Nanobody designs against an enoyl-CoA hydratase/isomerase

The target is an enoyl-CoA hydratase/isomerase family protein from Actinomycetes: MRVETGTDPELAVVTINHPPLNLYDRDLHTALLEAVTALETQRPRGALFRAEGKVVSGGVDVRDAFLPLAQNSDVEAGRRYFAELVELGERVHLLPFPTVFAAHGLTLTWAFELALACDLIVAGESASFGLIEATVGLTPAMGGTQRLAERVGQGRAKYFVMTAGRFGAAEMERWGAVDRMVPDDEVDATSRELARSLAAGPTRAHAATKEILRELAVGGLGEANAHTAEIAGALFGTEDLRGAMESFVEQGHGKATFRGR

The starting nanobody, numbered sequentially along its chain, is: EVQLVESGGGLVQPGGSLRLSCAASGFTFKGYFMSWVRQAPGKGLEWVADIFLDGSLTYYVDSVKGRFTISRDNAKKSLYLQMNSLRAEDTAVYYCARAKAPPKFWGGFDHRGQGTLVTVSS

Structure prediction before any mutation:
Amino acid sequence: MRVETGTDPELAVVTINHPPLNLYDRDLHTALLEAVTALETQRPRGALFRAEGKVVSGGVDVRDAFLPLAQNSDVEAGRRYFAELVELGERVHLLPFPTVFAAHGLTLTWAFELALACDLIVAGESASFGLIEATVGLTPAMGGTQRLAERVGQGRAKYFVMTAGRFGAAEMERWGAVDRMVPDDEVDATSRELARSLAAGPTRAHAATKEILRELAVGGLGEANAHTAEIAGALFGTEDLRGAMESFVEQGHGKATFRGR
Amino acid sequence: EVQLVESGGGLVQPGGSLRLSCAASGFTFKGYFMSWVRQAPGKGLEWVADIFLDGSLTYYVDSVKGRFTISRDNAKKSLYLQMNSLRAEDTAVYYCARAKAPPKFWGGFDHRGQGTLVTVSS
């Protein structure tokens, strides 16, 4: 897994590449932690998460990750491992810039939990999704269940997780779990353009929107309302807001450029 | 409904060959990992081979490597097992199986056919 800035230095691209199936193991876990740390340190204005190969991920290598813990009934080691996964999902969710996930194919378990921690999901028409942990007596433990429920409601989230089903991109878009479904050959271009457009936008305003929605999730509508004036008001101290107002006065609508400051 | 129907079993001499087929219906075939599993008389189920969604990646149990070839035709919704250099220990009921994730790494199947009997005997 690597983080890079191609021809757009304000957009970071995180590429999952752990052949043959991008299965979650300790090496992939370490690489993802390093990628998220790099994003937190570099502070780009946007990020795109994507994968190499014919699938996003075929899931977890159970023999590497879970089997030794189960054979020894090691509850405490299991708890520590899942605490690391929950923290990782939360760190992605809390990034102070827009994140887009490109789901070009099969997206199972940890990979779908990572996608749900991103702000927006773009999927190919042939992509499919699953949280299949119940087939081995487990539950998703990276935060995907609760984030899925926030997108589609608890009833659909329980159905998705408890039946351990496979769900297509069209159904997931209809439910509101996937934000955009496009033809398979347009996934890369569409997801890059969406992420690039957000990265070129007012980063501080995007972060404020994410903060308000986090207040809603943590404390409900009343708490979010109680903090909105402070969160939004701080934007009047930004160069982006001031520059956009000056641009409107001098050049009319739609001419503003943004610097993330 | 998900249906998996195996065929091509029969009696064959040691060193002979058979080609098993599995006709799939009731689901998006190309979206699933497919497998062959077998059950010898009086034994438990043994995983034999896995094949990836587009057929590009395959795995085999060590006892059949170099002798058996798994393949799929997504347009025909069919799974195949070419069995060469058959041995008496290959005698089993062979089942076509569907999986949501690669059985080698995740374990388990969600559907299995009725099976087809392969007998390798002089």

All structures and binding outcomes here are computed predictions, untested by experiment.

What happens on changing alanine 101 to glycine in the binder's CDR3 loop?

Result: The design is less likely to bind, by the model, and the starting sequence remains the current lead. Neither version is placed reliably on the target, so contacts cannot explain the difference.

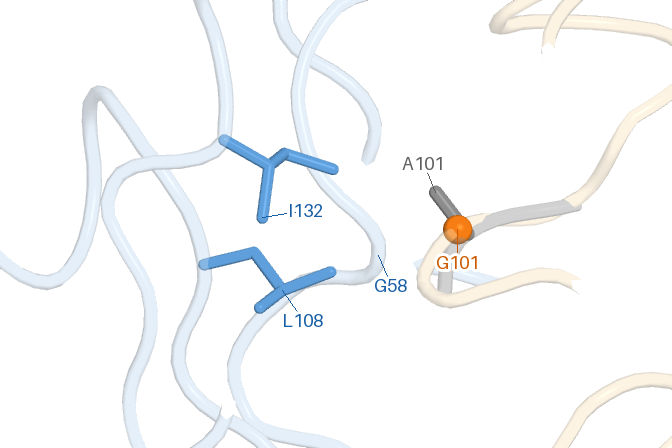
Alanine 101 to glycine, with the old residue in gray, the new in orange, and target Gly58, Leu108 and Ile132 in blue. Only one of the repeated predictions is pictured each time, with dashes for its possible hydrogen bonds; the discussion ignores those that don't recur across predictions.

What about tyrosine 32 to valine, in CDR1?

Result: The model rates binding as less likely, so Tyr32 stays. A large aromatic side chain gives way to a small branched one, but the binding position is still too uncertain to say why that matters.

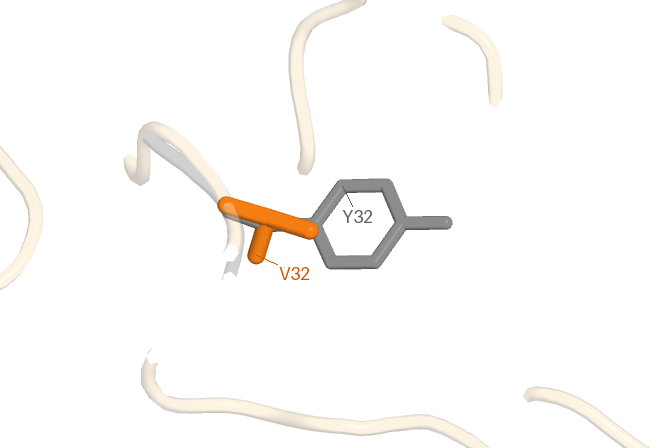
Tyrosine 32 to valine, with the old binder laid onto the new pose and no target residue close enough to draw.

How does tryptophan 106 to tyrosine fare in CDR3?

Result: This design is also predicted to be less likely to bind, and Trp106 is kept. With no trustworthy arrangement for either complex, the cost of the smaller ring cannot be traced to a contact.

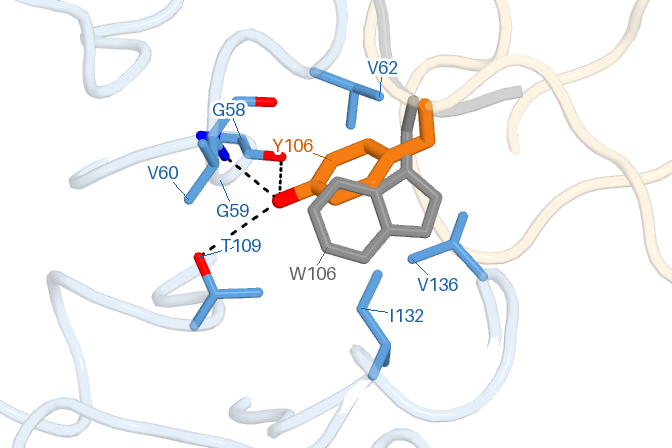
Tryptophan 106 to tyrosine, near target Val60, Val62, Thr109, Ile132 and Val136.

What does glycine 31 to glutamate do in CDR1?

Result: Binding becomes far more likely, by the model, and this design is now the current lead. The nanobody takes up a well-defined position, with the backbone of Glu31 hydrogen bonding to target Arg166. Glycine could make a backbone bond too, so that contact alone does not explain the gain. A negative charge near the positive arginine may help, as may a less flexible loop.

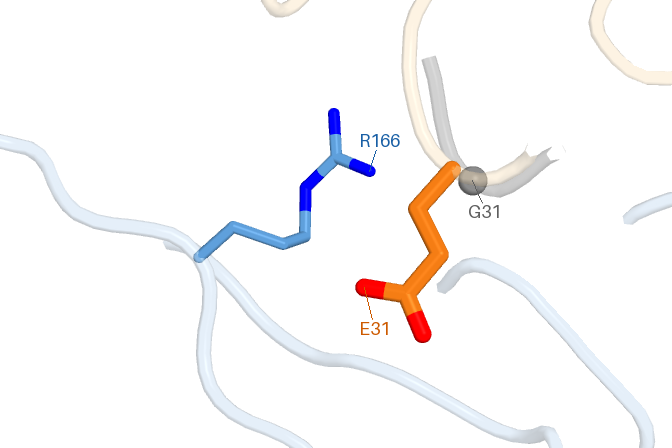
Glycine 31 to glutamate, beside target Arg166.

Next door in CDR1, what follows from lysine 30 to serine?

Result: The predicted chance of binding is about the same, and the current lead keeps Lys30. Neither residue makes consistent contact with the target, which probably explains the indifference.

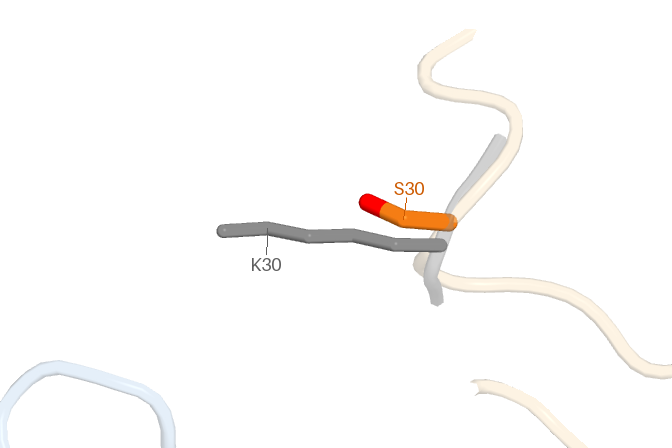
Lysine 30 to serine, with no target residue close enough to draw.

What is the effect of lysine 100 to isoleucine in CDR3?

Result: The model finds this design more likely to bind, so Ile100 joins Glu31 in the current lead. Lys100 lies against target Ile132 and Ala164, hydrogen bonds to the Ala164 backbone, and uses its own backbone to bond with Arg166. Ile100 gives up those bonds and nestles against target Leu108, Ile132, Gly165 and Arg166, a partly hydrophobic patch that seems to suit a branched hydrocarbon.

Elsewhere, binder Glu31 trades its backbone bond for packing and a salt bridge with Arg166, and binder Phe33 gains contact with target Leu21.

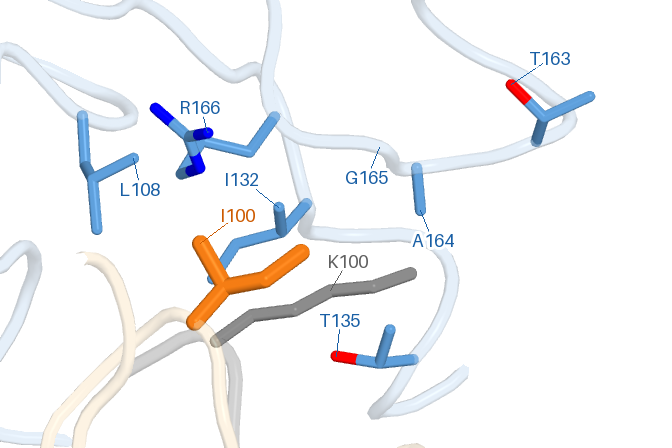
Lysine 100 to isoleucine, among target Leu108, Ile132, Ala164, Gly165 and Arg166.

How does CDR3 respond to proline 102 to valine?

Result: Binding is less likely in the model, so Pro102 stays. Proline touches target Leu21 and Gly58, while valine reaches only Leu21. The binder also loses its Glu31 salt bridge and the contact between its Phe52 and target Lys54. Proline's rigid ring may hold the loop in a shape that supports these other contacts.

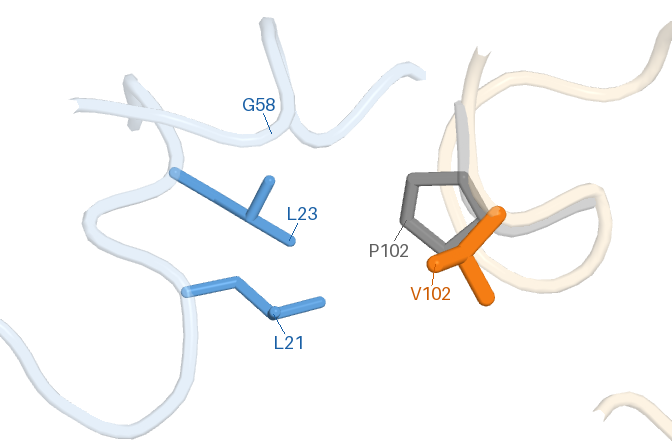
Proline 102 to valine, near target Leu21, Leu23 and Gly58.

What comes of isoleucine 100 to leucine, a swap between isomers?

Result: The leucine design is less likely to bind, by the model, and Ile100 is retained. Leu100 keeps target Ile132 and forms a backbone hydrogen bond to Arg166, but no longer packs against Leu108, Gly165 or Arg166. The binder's Glu31 salt bridge and Phe33 contact with target Leu21 go too. Since both lysine and leucine trail isoleucine, shape appears to matter beyond hydrophobicity alone.

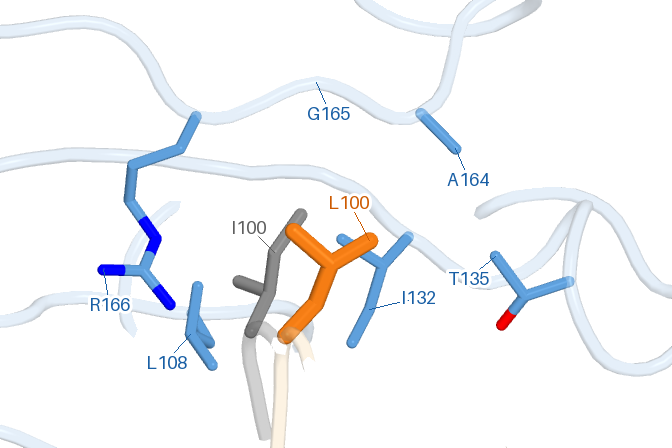
Isoleucine 100 to leucine, among target Leu108, Ile132, Gly165 and Arg166.

With Glu31 and Ile100 in place, what does tryptophan 106 to tyrosine do?

Result: The model makes this design far less likely to bind, and the mutation is dropped. Trp106 sits against target Val60, Val62, Thr109, Ile132, Glu133 and Val136, and hydrogen bonds to Thr135. Tyrosine loses Val60, Glu133 and that bond, suggesting that a single ring cannot fill this largely nonpolar pocket. Binder Lys104 also ends up near target Arg63, another positive charge.

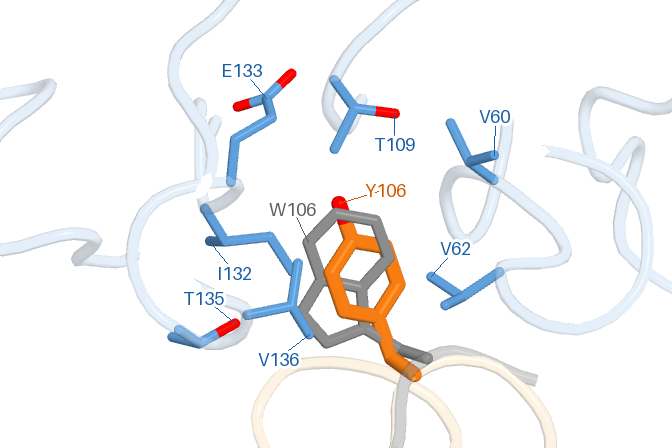
Tryptophan 106 to tyrosine, with target Val60, Val62, Thr109, Ile132, Glu133, Thr135 and Val136.

In CDR2, what about phenylalanine 52 to leucine?

Result: Predicted binding becomes less likely, so Phe52 remains. Its ring spans target Leu21, Lys54 and Val55, whereas leucine meets only Leu21. Binder Asp54 picks up contact with target Lys54, but binder Leu57 and Glu31 lose their packing. The broad ring probably covers this surface better.

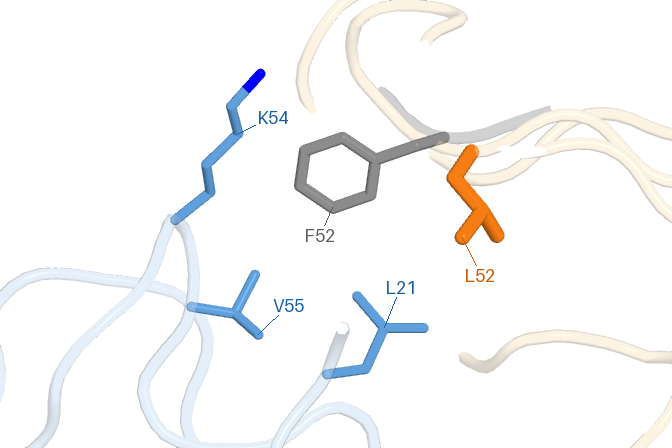
Phenylalanine 52 to leucine, beside target Leu21, Lys54 and Val55.

How does glutamate 31 to phenylalanine compare?

Result: This design is far less likely to bind, according to the model, and Glu31 stays. Phe31 rests against target Ser128 and Arg166 and makes a backbone hydrogen bond to the arginine, but it cannot form a salt bridge. Added bulk appears to be a poor substitute for complementary charge.

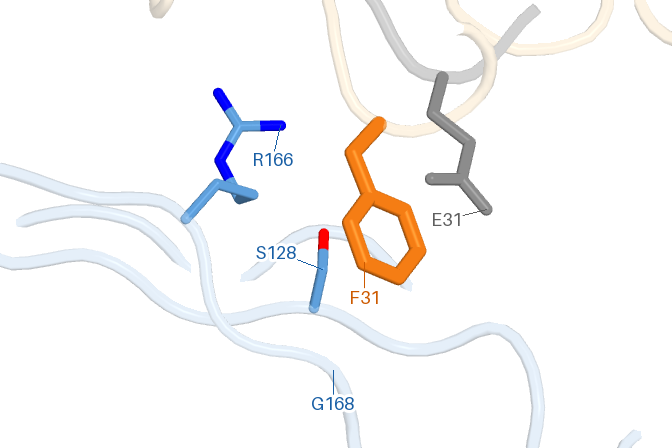
Glutamate 31 to phenylalanine, near target Ser128, Arg166 and Gly168.

Back in CDR3, what happens with phenylalanine 105 to valine?

Result: The model judges binding far less likely, so Phe105 is kept. Phenylalanine lies against target Leu23 and Asp61, and its backbone hydrogen bonds to that of Val62. With valine, the nanobody no longer has a reliable placement. The ring may anchor this stretch of loop, including neighboring Trp106.

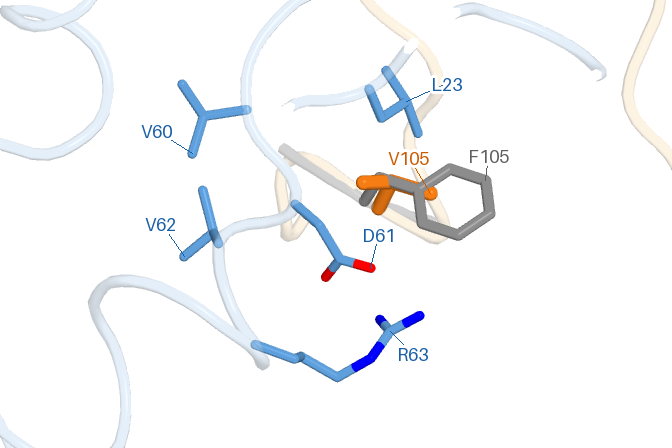
Phenylalanine 105 to valine, with target Leu23, Val60, Asp61, Val62 and Arg63.

Where does glutamate 31 to alanine land?

Result: It is less likely to bind than the current lead, by the model, and is set aside. Ala31 makes a backbone hydrogen bond to target Arg166 but lacks glutamate's packing and salt bridge. Glycine, phenylalanine and alanine all fall behind glutamate, which points to the value of its negative charge.

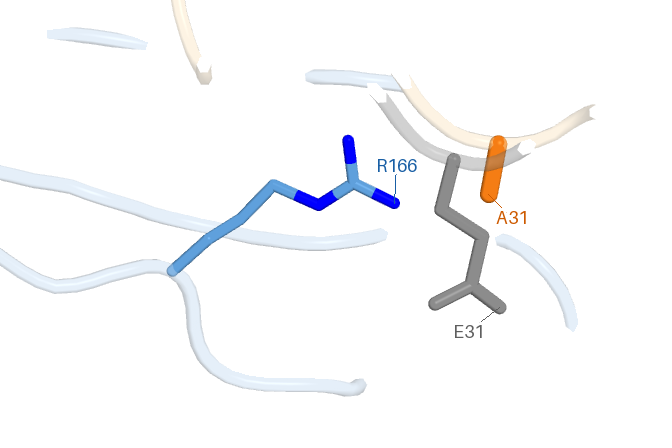
Glutamate 31 to alanine, beside target Arg166.

What does tyrosine 32 to glutamine do in CDR1?

Result: The modeled likelihood of binding falls, and Tyr32 stays. Both side chains only graze target Arg166, so direct contacts explain little. However, binder Glu31 loses its salt bridge, binder Phe33 leaves target Leu21, and binder Lys104 approaches target Arg63. Tyrosine may help by positioning its neighbors.

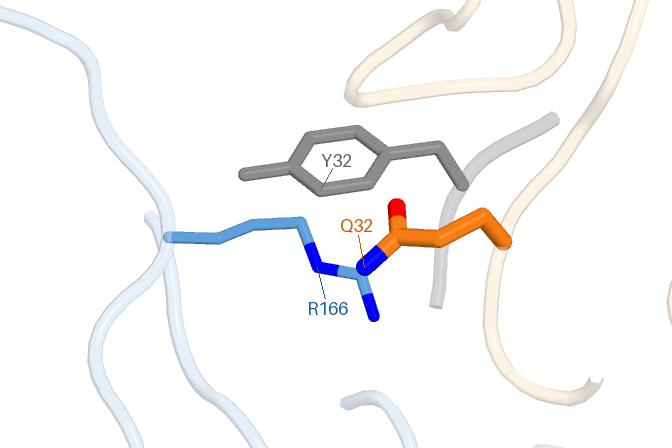
Tyrosine 32 to glutamine, beside target Arg166.

One residue along, how does phenylalanine 33 to tyrosine fare?

Result: By the model, the design is far less likely to bind, so Phe33 is retained. Phenylalanine presses against target Leu21 and Leu106, while tyrosine merely brushes these and Val55. The added hydroxyl may be hard to accommodate among nonpolar side chains. Binder Leu57 also loses target Leu21, and a new hydrogen bond from binder Ser56 to target Lys54 does not compensate.

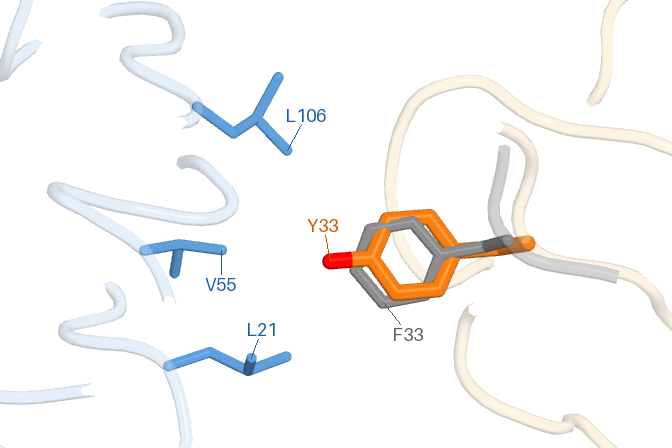
Phenylalanine 33 to tyrosine, near target Leu21, Val55 and Leu106.

What follows from tyrosine 59 to tryptophan in CDR2?

Result: The design is more likely to bind, by the model, and becomes the current lead. Tyr59 only skims target Pro20 and Leu21, whereas Trp59 settles against Leu21 as binder Leu57 loses that contact. The larger ring system probably reaches this hydrophobic side chain more effectively.

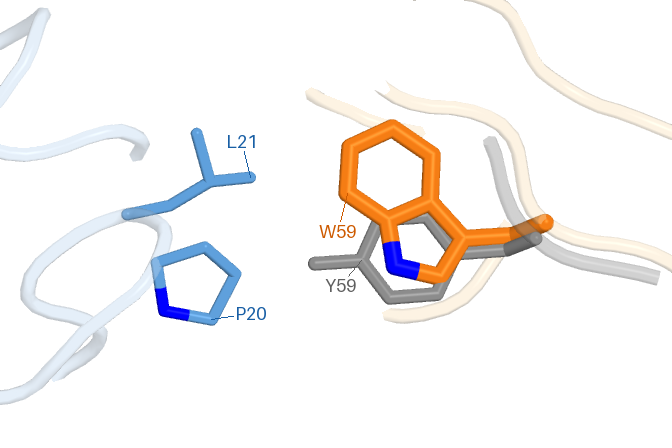
Tyrosine 59 to tryptophan, beside target Pro20 and Leu21.

The best design overall combines glycine 31 to glutamate, tyrosine 59 to tryptophan and lysine 100 to isoleucine. The model is confident in its interface and rates it far more likely to bind than the start.

Its sequence is: EVQLVESGGGLVQPGGSLRLSCAASGFTFKEYFMSWVRQAPGKGLEWVADIFLDGSLTWYVDSVKGRFTISRDNAKKSLYLQMNSLRAEDTAVYYCARAIAPPKFWGGFDHRGQGTLVTVSS

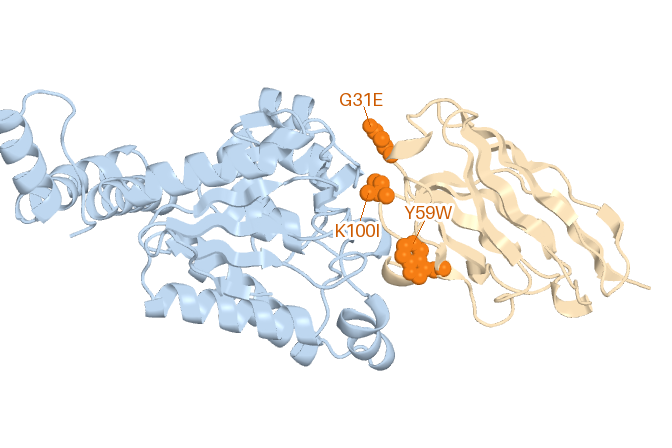
The whole final complex, with the target in pale blue, the binder in pale orange, and side chains that differ from the start as orange spheres.

The predictions favor a binder anchored by large aromatic residues in CDR3: Trp106 in the pocket around target Val62, Ile132 and Val136, and Phe105 against target Leu23 and Asp61. Around target Arg166, they favor a negative charge at binder position 31, tyrosine at 32 and isoleucine's particular branching at 100. Target Leu21 is best surrounded by hydrophobic rings, supplied by binder Phe33, Phe52, Trp59 and Pro102. Binder position 30 accepts either lysine or serine.

The binder mutations to avoid, by these predictions, are smaller side chains at 32, 52, 105 or 106, an uncharged residue at 31, a hydroxyl on the ring at 33, and glycine at 101 or valine at 102. Even a swap as mild as isoleucine 100 to leucine carries a predicted cost, so this target seems to want the right shape as well as the right chemistry.